A lone tryptophan sat at one edge of the binding site, on a helix near a run of leucines and a β-strand available for pairing. It belonged to the target, a histidine phosphatase family protein from Botrytis, possibly represented here by a single domain.

Target sequence: MSPPTTIIHVLRHAQHDDSTGLLTDEGEEQALRLASLFLNERFLMAQHITHIFCSPMPRCQQTAKIALRDVIARGIPIFTVQELSDNREVGLSFLWRHISLRERNEIIMITQGVVLKTLLGLHNVG

The starting design was an 81-residue minibinder: MSELILQVGIYIPIDFEKPEGLDPSFFDEENEEEIEKYGIFEAVKAPYDEEDPEKYLKEAFKELREKLEEKGLEKYYLKED

The predicted pose of the binder on its target:
Amino acid sequence: MSPPTTIIHVLRHAQHDDSTGLLTDEGEEQALRLASLFLNERFLMAQHITHIFCSPMPRCQQTAKIALRDVIARGIPIFTVQELSDNREVGLSFLWRHISLRERNEIIMITQGVVLKTLLGLHNVG
Amino acid sequence: MSELILQVGIYIPIDFEKPEGLDPSFFDEENEEEIEKYGIFEAVKAPYDEEDPEKYLKEAFKELREKLEEKGLEKYYLKED
């Protein structure tokens, strides 16, 4: 019997236009290519996604809706999480309200570059 | 001996053309075509326990950052958009 595994994929939003706050045409294409990746059995366990958490920023929401459309169609909703949009409150403690480590979890999070920087740099912005 | 496994990874969309200035050796050979097509992906895997899962998450992200820096990919994941 395999131990439970928790897998967390953190995605930065696709290319956006600063003036509109929305994805560019290239950004939409990037999100479509990501959708193909999550259907591709050669690359990670995308068909086993259990949770989608997304920053409220429009560019993140657009990226998630395009890239994860097939996951959403299978019944996995996008859960909008403020902690993924605020670099002063970056922390993943919200996960423990939504998942059990005693189960298998495969989580997609869509967020912004500033949040990724904080997670990767171990900065505490509390 | 570990009962729980944590894997964390990041995925950064890039232009579908190969990024200028990257050494071809930065790409994982078995995934090179997919990386050029879909974006930069990097991940780490480690055991953890549930008593202090945030500690292990922070350690996993630190290890991931170091891996990205060794490959010279920091300009793609630290850039604010």
């Amino acid at each position: 019997m395999s131990p439970p595994t928790t897998i967390i994929h953190v995605l930065r939003h696709a290319q956006h236009d600063d003036s509109t706050g929305l994805l560019t045409d290239e950004g939409e294409e990037q999100a479509l290519r990501l959708a193909s990746l999550f259907l591709n059995e050669r690359f990670l366990m995308a068909q086993h996604i259990t949770h989608i958490f997304c920053s409220p920023m429009p560019r993140c929401q657009q990226t998630a809706k395009i890239a994860l459309r097939d996951v959403i169609a299978r019944g996995i909703p996008i859960f909008t999480v403020q902690e993924l949009s605020d670099n002063r409150e970056v922390g993943l403690s919200f996960l423990w309200r939504h998942i059990s480590l005693r189960e298998r979890n495969e989580i997609i999070m869509i967020t912004q570059g500033v949040v990724l920087k904080t997670l990767l740099g171990l900065h505490n912005v509390g | 001996m570990s009962e729980l496994i944590l894997q964390v990874g990041i995925y950064i969309p890039i232009d579908f053309e190969k990024p200028e200035g990257l050494d071809p050796s930065f790409f994982d050979e078995e995934n090179e075509e997919e990386i050029e097509k879909y974006g930069i992906f990097e991940a780490v895997k480690a055991p953890y326990d549930e008593e202090d899962p945030e500690k292990y998450l922070k350690e996993a992200f630190k290890e991931l950052r170091e891996k990205l820096e060794e490959k010279g990919l920091e300009k793609y994941y630290l850039k604010e958009d």

All complexes were modeled, and the binding outcomes were predicted from them, not measured.

The first trial was E54H + K62Y, or E54->H + K62->Y, in the binder's second helix. E54 had hydrogen-bonded to that tryptophan, target W96, and to the backbone of target S93, while K62 had no lasting contact. For binding to the target, the pair was predicted to be detrimental. H54 kept the W96 bond but lost the one to S93, and Y62 lay against target L120 and G121. The lost bond may have mattered, but the two mutations were not separated.

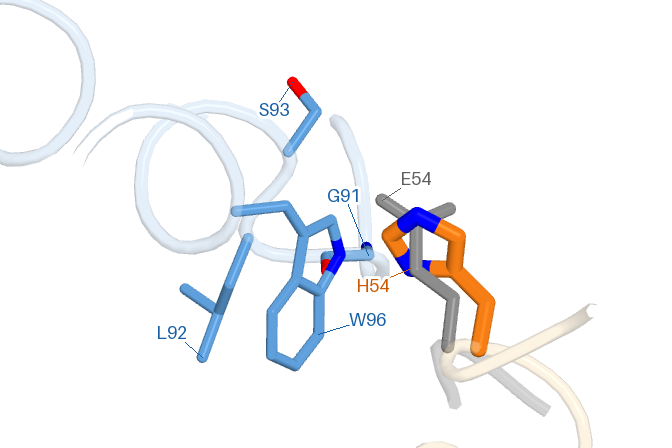
E54->H beside target S93 and W96, with the old side chain gray, the new one orange and target residues blue. Here and below, any dashes link polar atoms that lie close in one sampled model; the discussion ignores those that don't recur across predictions.

F41->L shrank a side chain on the binder's second strand that had rested on target F43. The modeled association was on par with the running best, still the starting design. Leucine made no steady contact, suggesting that the aromatic pairing contributed little in this pose.

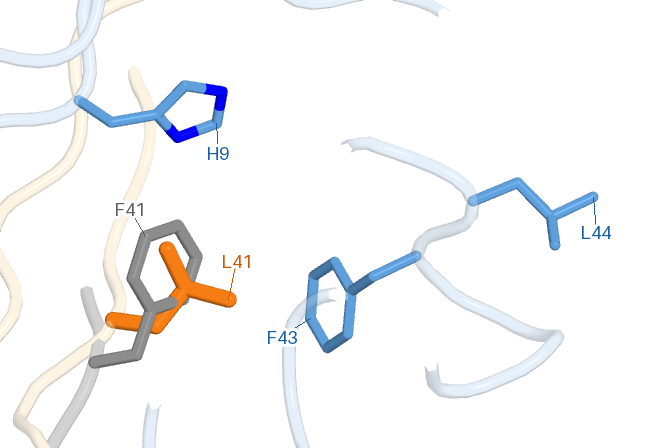
F41->L with target H9, F43 and L44.

L78->E put an acid in the binder's third helix, where leucine had leaned on target K117. My read of the prediction was probably no real difference. The glutamate only grazed K117 and formed no salt bridge, so the nearby opposite charge apparently offered little.

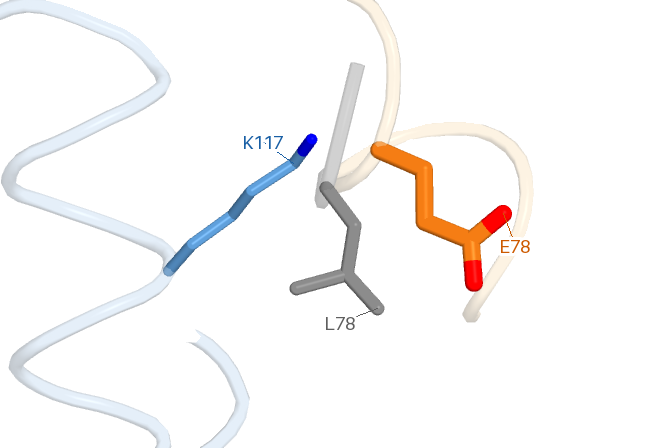
L78->E next to target K117.

L6->T altered a first-strand residue that had just brushed target T6 and I8. The computed effect on binding was detrimental. Threonine touched them just as lightly, but binder I5 and E54 each lost a hydrogen bond to the target backbone. Leucine may have supported the surrounding packing in a way a small polar residue could not.

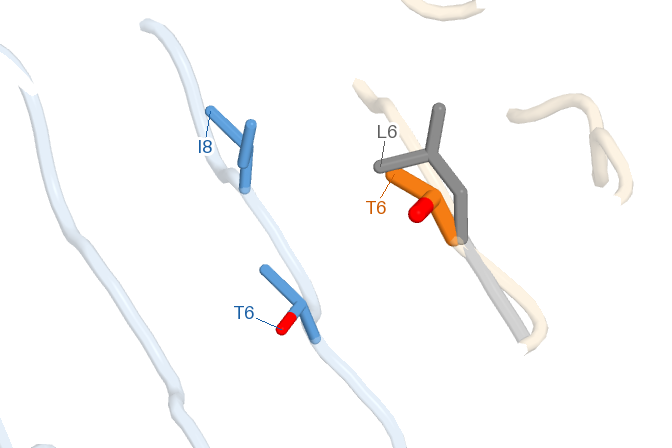
L6->T opposite target T6 and I8.

I5->M changed the neighboring residue, which had paired with the backbone of target P4 and T6 and lain against T5. The predicted association matched that of the running best, and the starting design stayed. Methionine preserved all of these contacts, as one might expect when the hydrogen bonds came from the main chain.

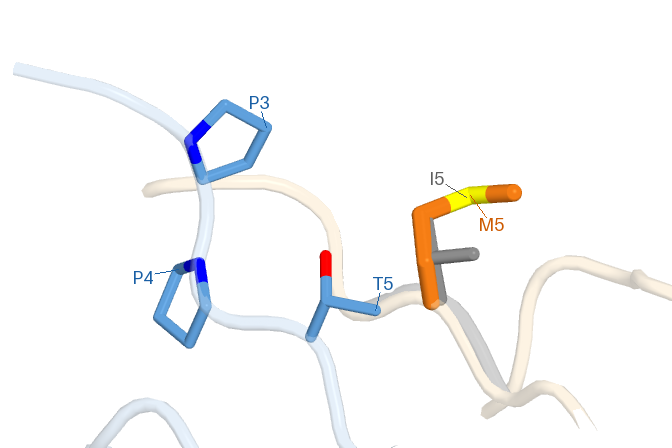
I5->M along target P3, P4 and T5.

Y11->P came in the loop after the binder's first strand, where tyrosine had made backbone hydrogen bonds with target V10 and R12 and touched L11. I read the models as showing a probable large gain in affinity, and this became the running best. P11 settled against target R12, H13, A14 and Q30, and the pose shifted. The strand pairing slid by two residues, so that binder E3 paired with target T6 and binder I5 with target T6 and I8. Proline has no amide hydrogen to donate, so it likely disfavored the old register and let a better-fitting one take over.

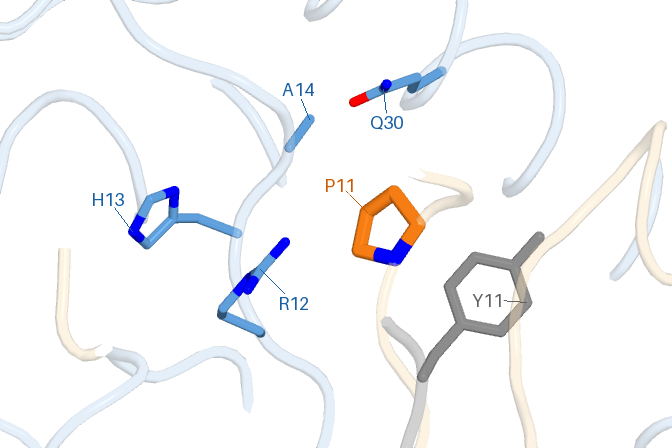
Y11->P among target R12, H13, A14 and Q30, with the old binder laid onto the new pose.

L4->R placed a charge on the first strand, where leucine now sat against target T6 and I8. It was predicted to be strongly detrimental to binding. The arginine ended up near target R102, the pose moved, and binder E3 and G9 lost backbone bonds to target T6 and R12, respectively. Lost hydrophobic packing and charge repulsion were both plausible causes.

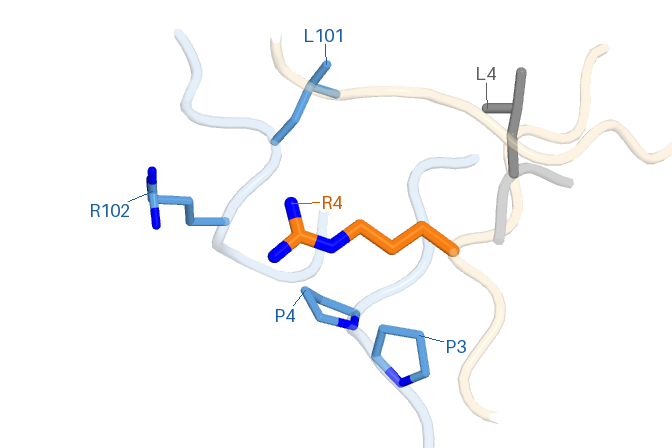
L4->R near target P4, L101 and R102, with the old binder superposed on the new pose.

I5->D replaced a side chain that now covered target T5 and I7 while its backbone paired with T6 and I8. The modeled association was heavily disfavored relative to the running best. D5 paired with target P4 and T6, a return to the starting register. Aspartate is a poor strand former and probably could not stand in for isoleucine against target I7.

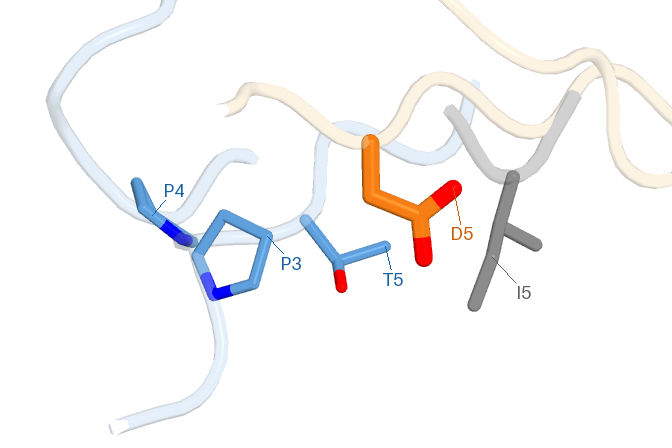
I5->D by target P3, P4 and T5, with the old binder overlaid on the new pose.

I12->P + I14->E reworked the binder's loop, where I12 had skimmed target Q30 and I14 had no stable partner. My read was a probable gain in predicted affinity, and both mutations were carried forward. P12 packed against Q30, E14 made no steady contact, and binder K79 reached target R12. A stiffer loop may have helped, though neither mutation could be credited alone.

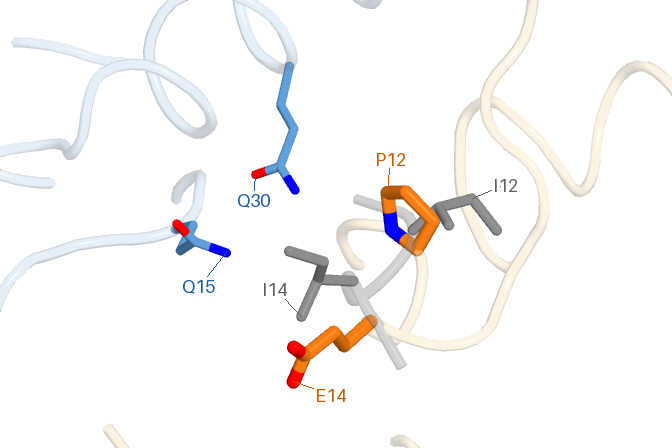
I12->P + I14->E with target Q15 and Q30.

L4->H swapped out the leucine lying on target T6 and I8. For binding, it was computed to be highly detrimental. Histidine touched target T6 and L101 but not I8, the pose shifted, and binder E3 lost its backbone pairing. Since a mostly neutral residue fared badly here as arginine had, the shared problem was probably the loss of leucine's fit against I8.

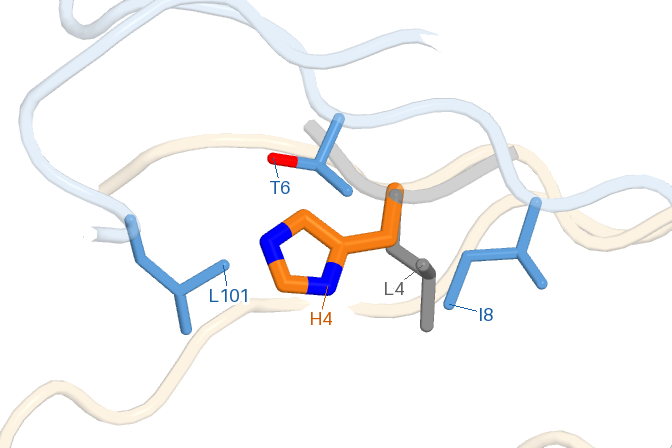
L4->H amid target T6, I8 and L101.

E3->S shortened the binder residue whose backbone bonded to target T6. The predicted association was much less favorable than for the running best. S3 kept that bond and added contacts with target P4 and T5, while binder D81 lost a hydrogen bond to target H13. The contacts did not explain so large a drop.

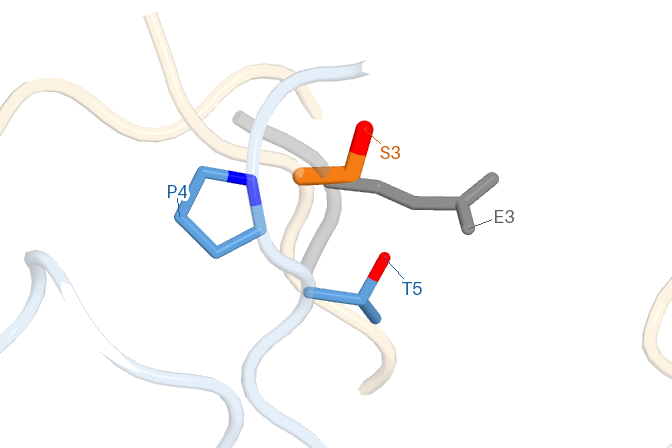
E3->S beside target P4 and T5.

S2->D added an acid near the binder's N-terminus, where serine had only glanced off target P3, P4 and L101. I took the prediction as a probable large loss in affinity. D2 rested on P3, while far away binder Y38, K79 and E80 lost contacts with target L37, R12 and V114, respectively. Nothing local clearly accounted for this.

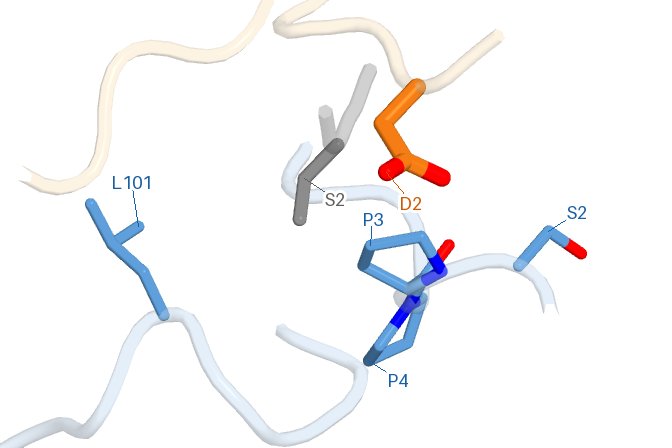
Binder S2->D with target S2, P3, P4 and L101.

L6->A + F41->Y changed two strands at once. Binder L6 had touched target I8, and F41 by now occupied a patch formed by target L11, L34, L37 and F43. The combination was predicted to be severely detrimental to binding. A6 hardly reached I8, and Y41 held no steady contact. A hydroxyl may have suited that greasy patch poorly, but shrinking L6 had already hurt in the earlier pose, so either mutation could have been responsible.

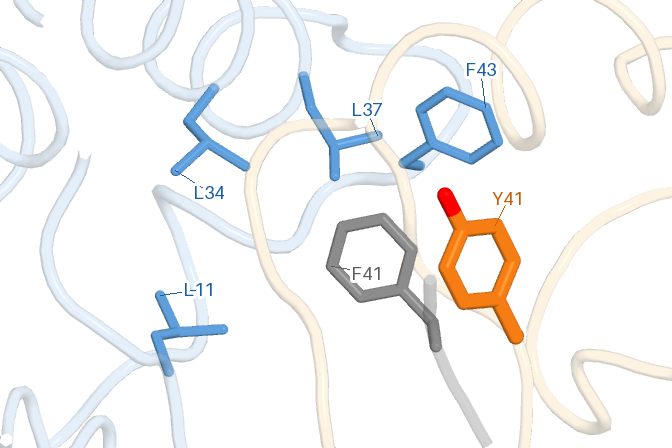
F41->Y with target L11, L34, L37 and F43.

Y48->I replaced a second-strand tyrosine that had lain against target L101. For this binder, the modeled association was favored over the running best, and the mutation was kept. I48 retained the L101 contact, while binder E3 gained packing with target T5 and binder E14 a hydrogen bond to target Q15. A compact β-branched residue probably suited both the strand and its aliphatic partner.

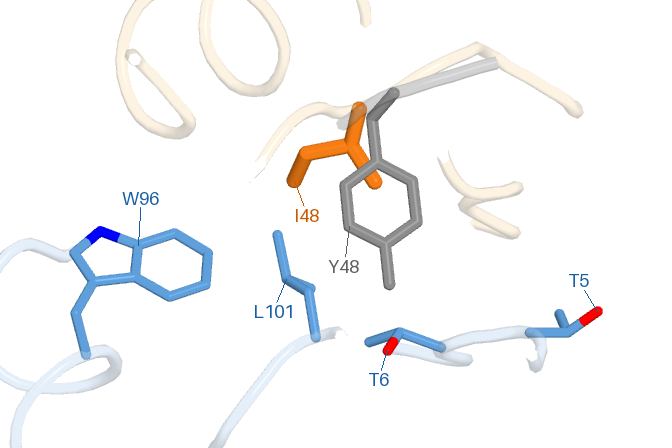
Y48->I near target T5, T6, W96 and L101.

Q7->G removed a first-strand side chain that had packed against and hydrogen-bonded to target H9. My read was probably no real difference in computed affinity, and Q7 stayed. Glycine kept the backbone bonds to target I8 and V10, which seemed to matter more here than the side chain.

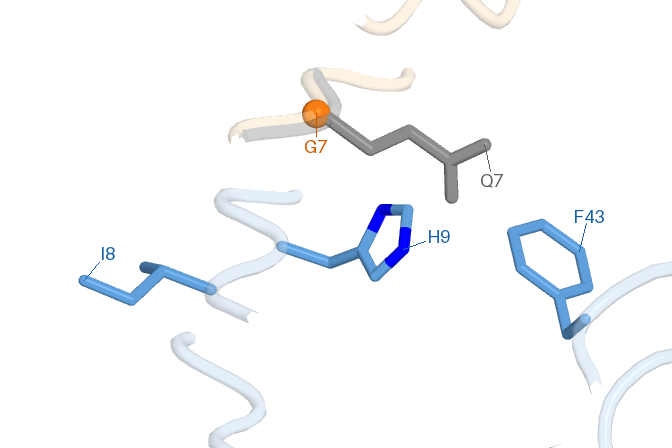
Q7->G across from target I8, H9 and F43.

D49->A + L68->Q combined a loop position at the fringe of target L101 with a second-helix leucine that had pressed on target L120. The predicted effect on binding was sharply detrimental. A49 remained peripheral, and Q68 scarcely met L120. I suspected the lost leucine pairing, although D49->A was never tried alone.

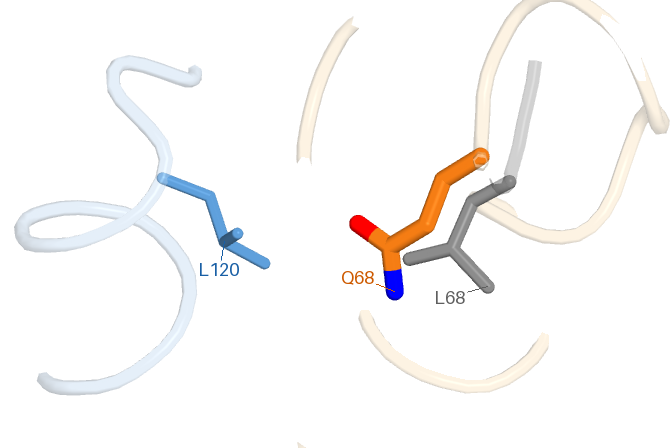
L68->Q next to target L120.

The best design overall carried Y11->P + I12->P + I14->E + Y48->I. It was predicted to bind far better than the start, with a confidently modeled interface.

Its sequence: MSELILQVGIPPPEDFEKPEGLDPSFFDEENEEEIEKYGIFEAVKAPIDEEDPEKYLKEAFKELREKLEEKGLEKYYLKED

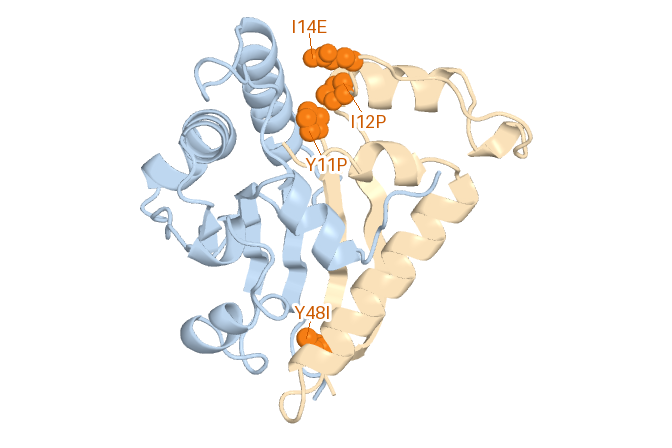
The final complex, with the target pale blue, the binder pale orange and side chains that differ from the start as orange spheres.

Above all, the predictions favored a binder strand running from E3 to G9 and paired with target T6 through R12, in the register that came with proline at binder position 11. Along that strand they favored hydrophobic L4 and I5 against target I8 and I7, and probably leucine at position 6, whereas the Q7 side chain was dispensable. They also preferred binder P12 and E14, taken together, near target Q30 and Q15, and isoleucine at 48 against target L101.

Around the strand, the best model placed binder F41 on target L11, L37 and F43, and gathered binder F61, L68 and Y77 around target L120. Binder E54 hydrogen-bonded to target S93 and W96, and binder E34, E50 and E80 formed salt bridges with target R42, R102 and K117, though none of these was tested singly in the final pose. The predictions argued against polar or charged residues at binder positions 4 and 5, against S2->D and E3->S, and, less certainly, against adding polarity at 41 or 68, where the target offered a hydrophobic surface.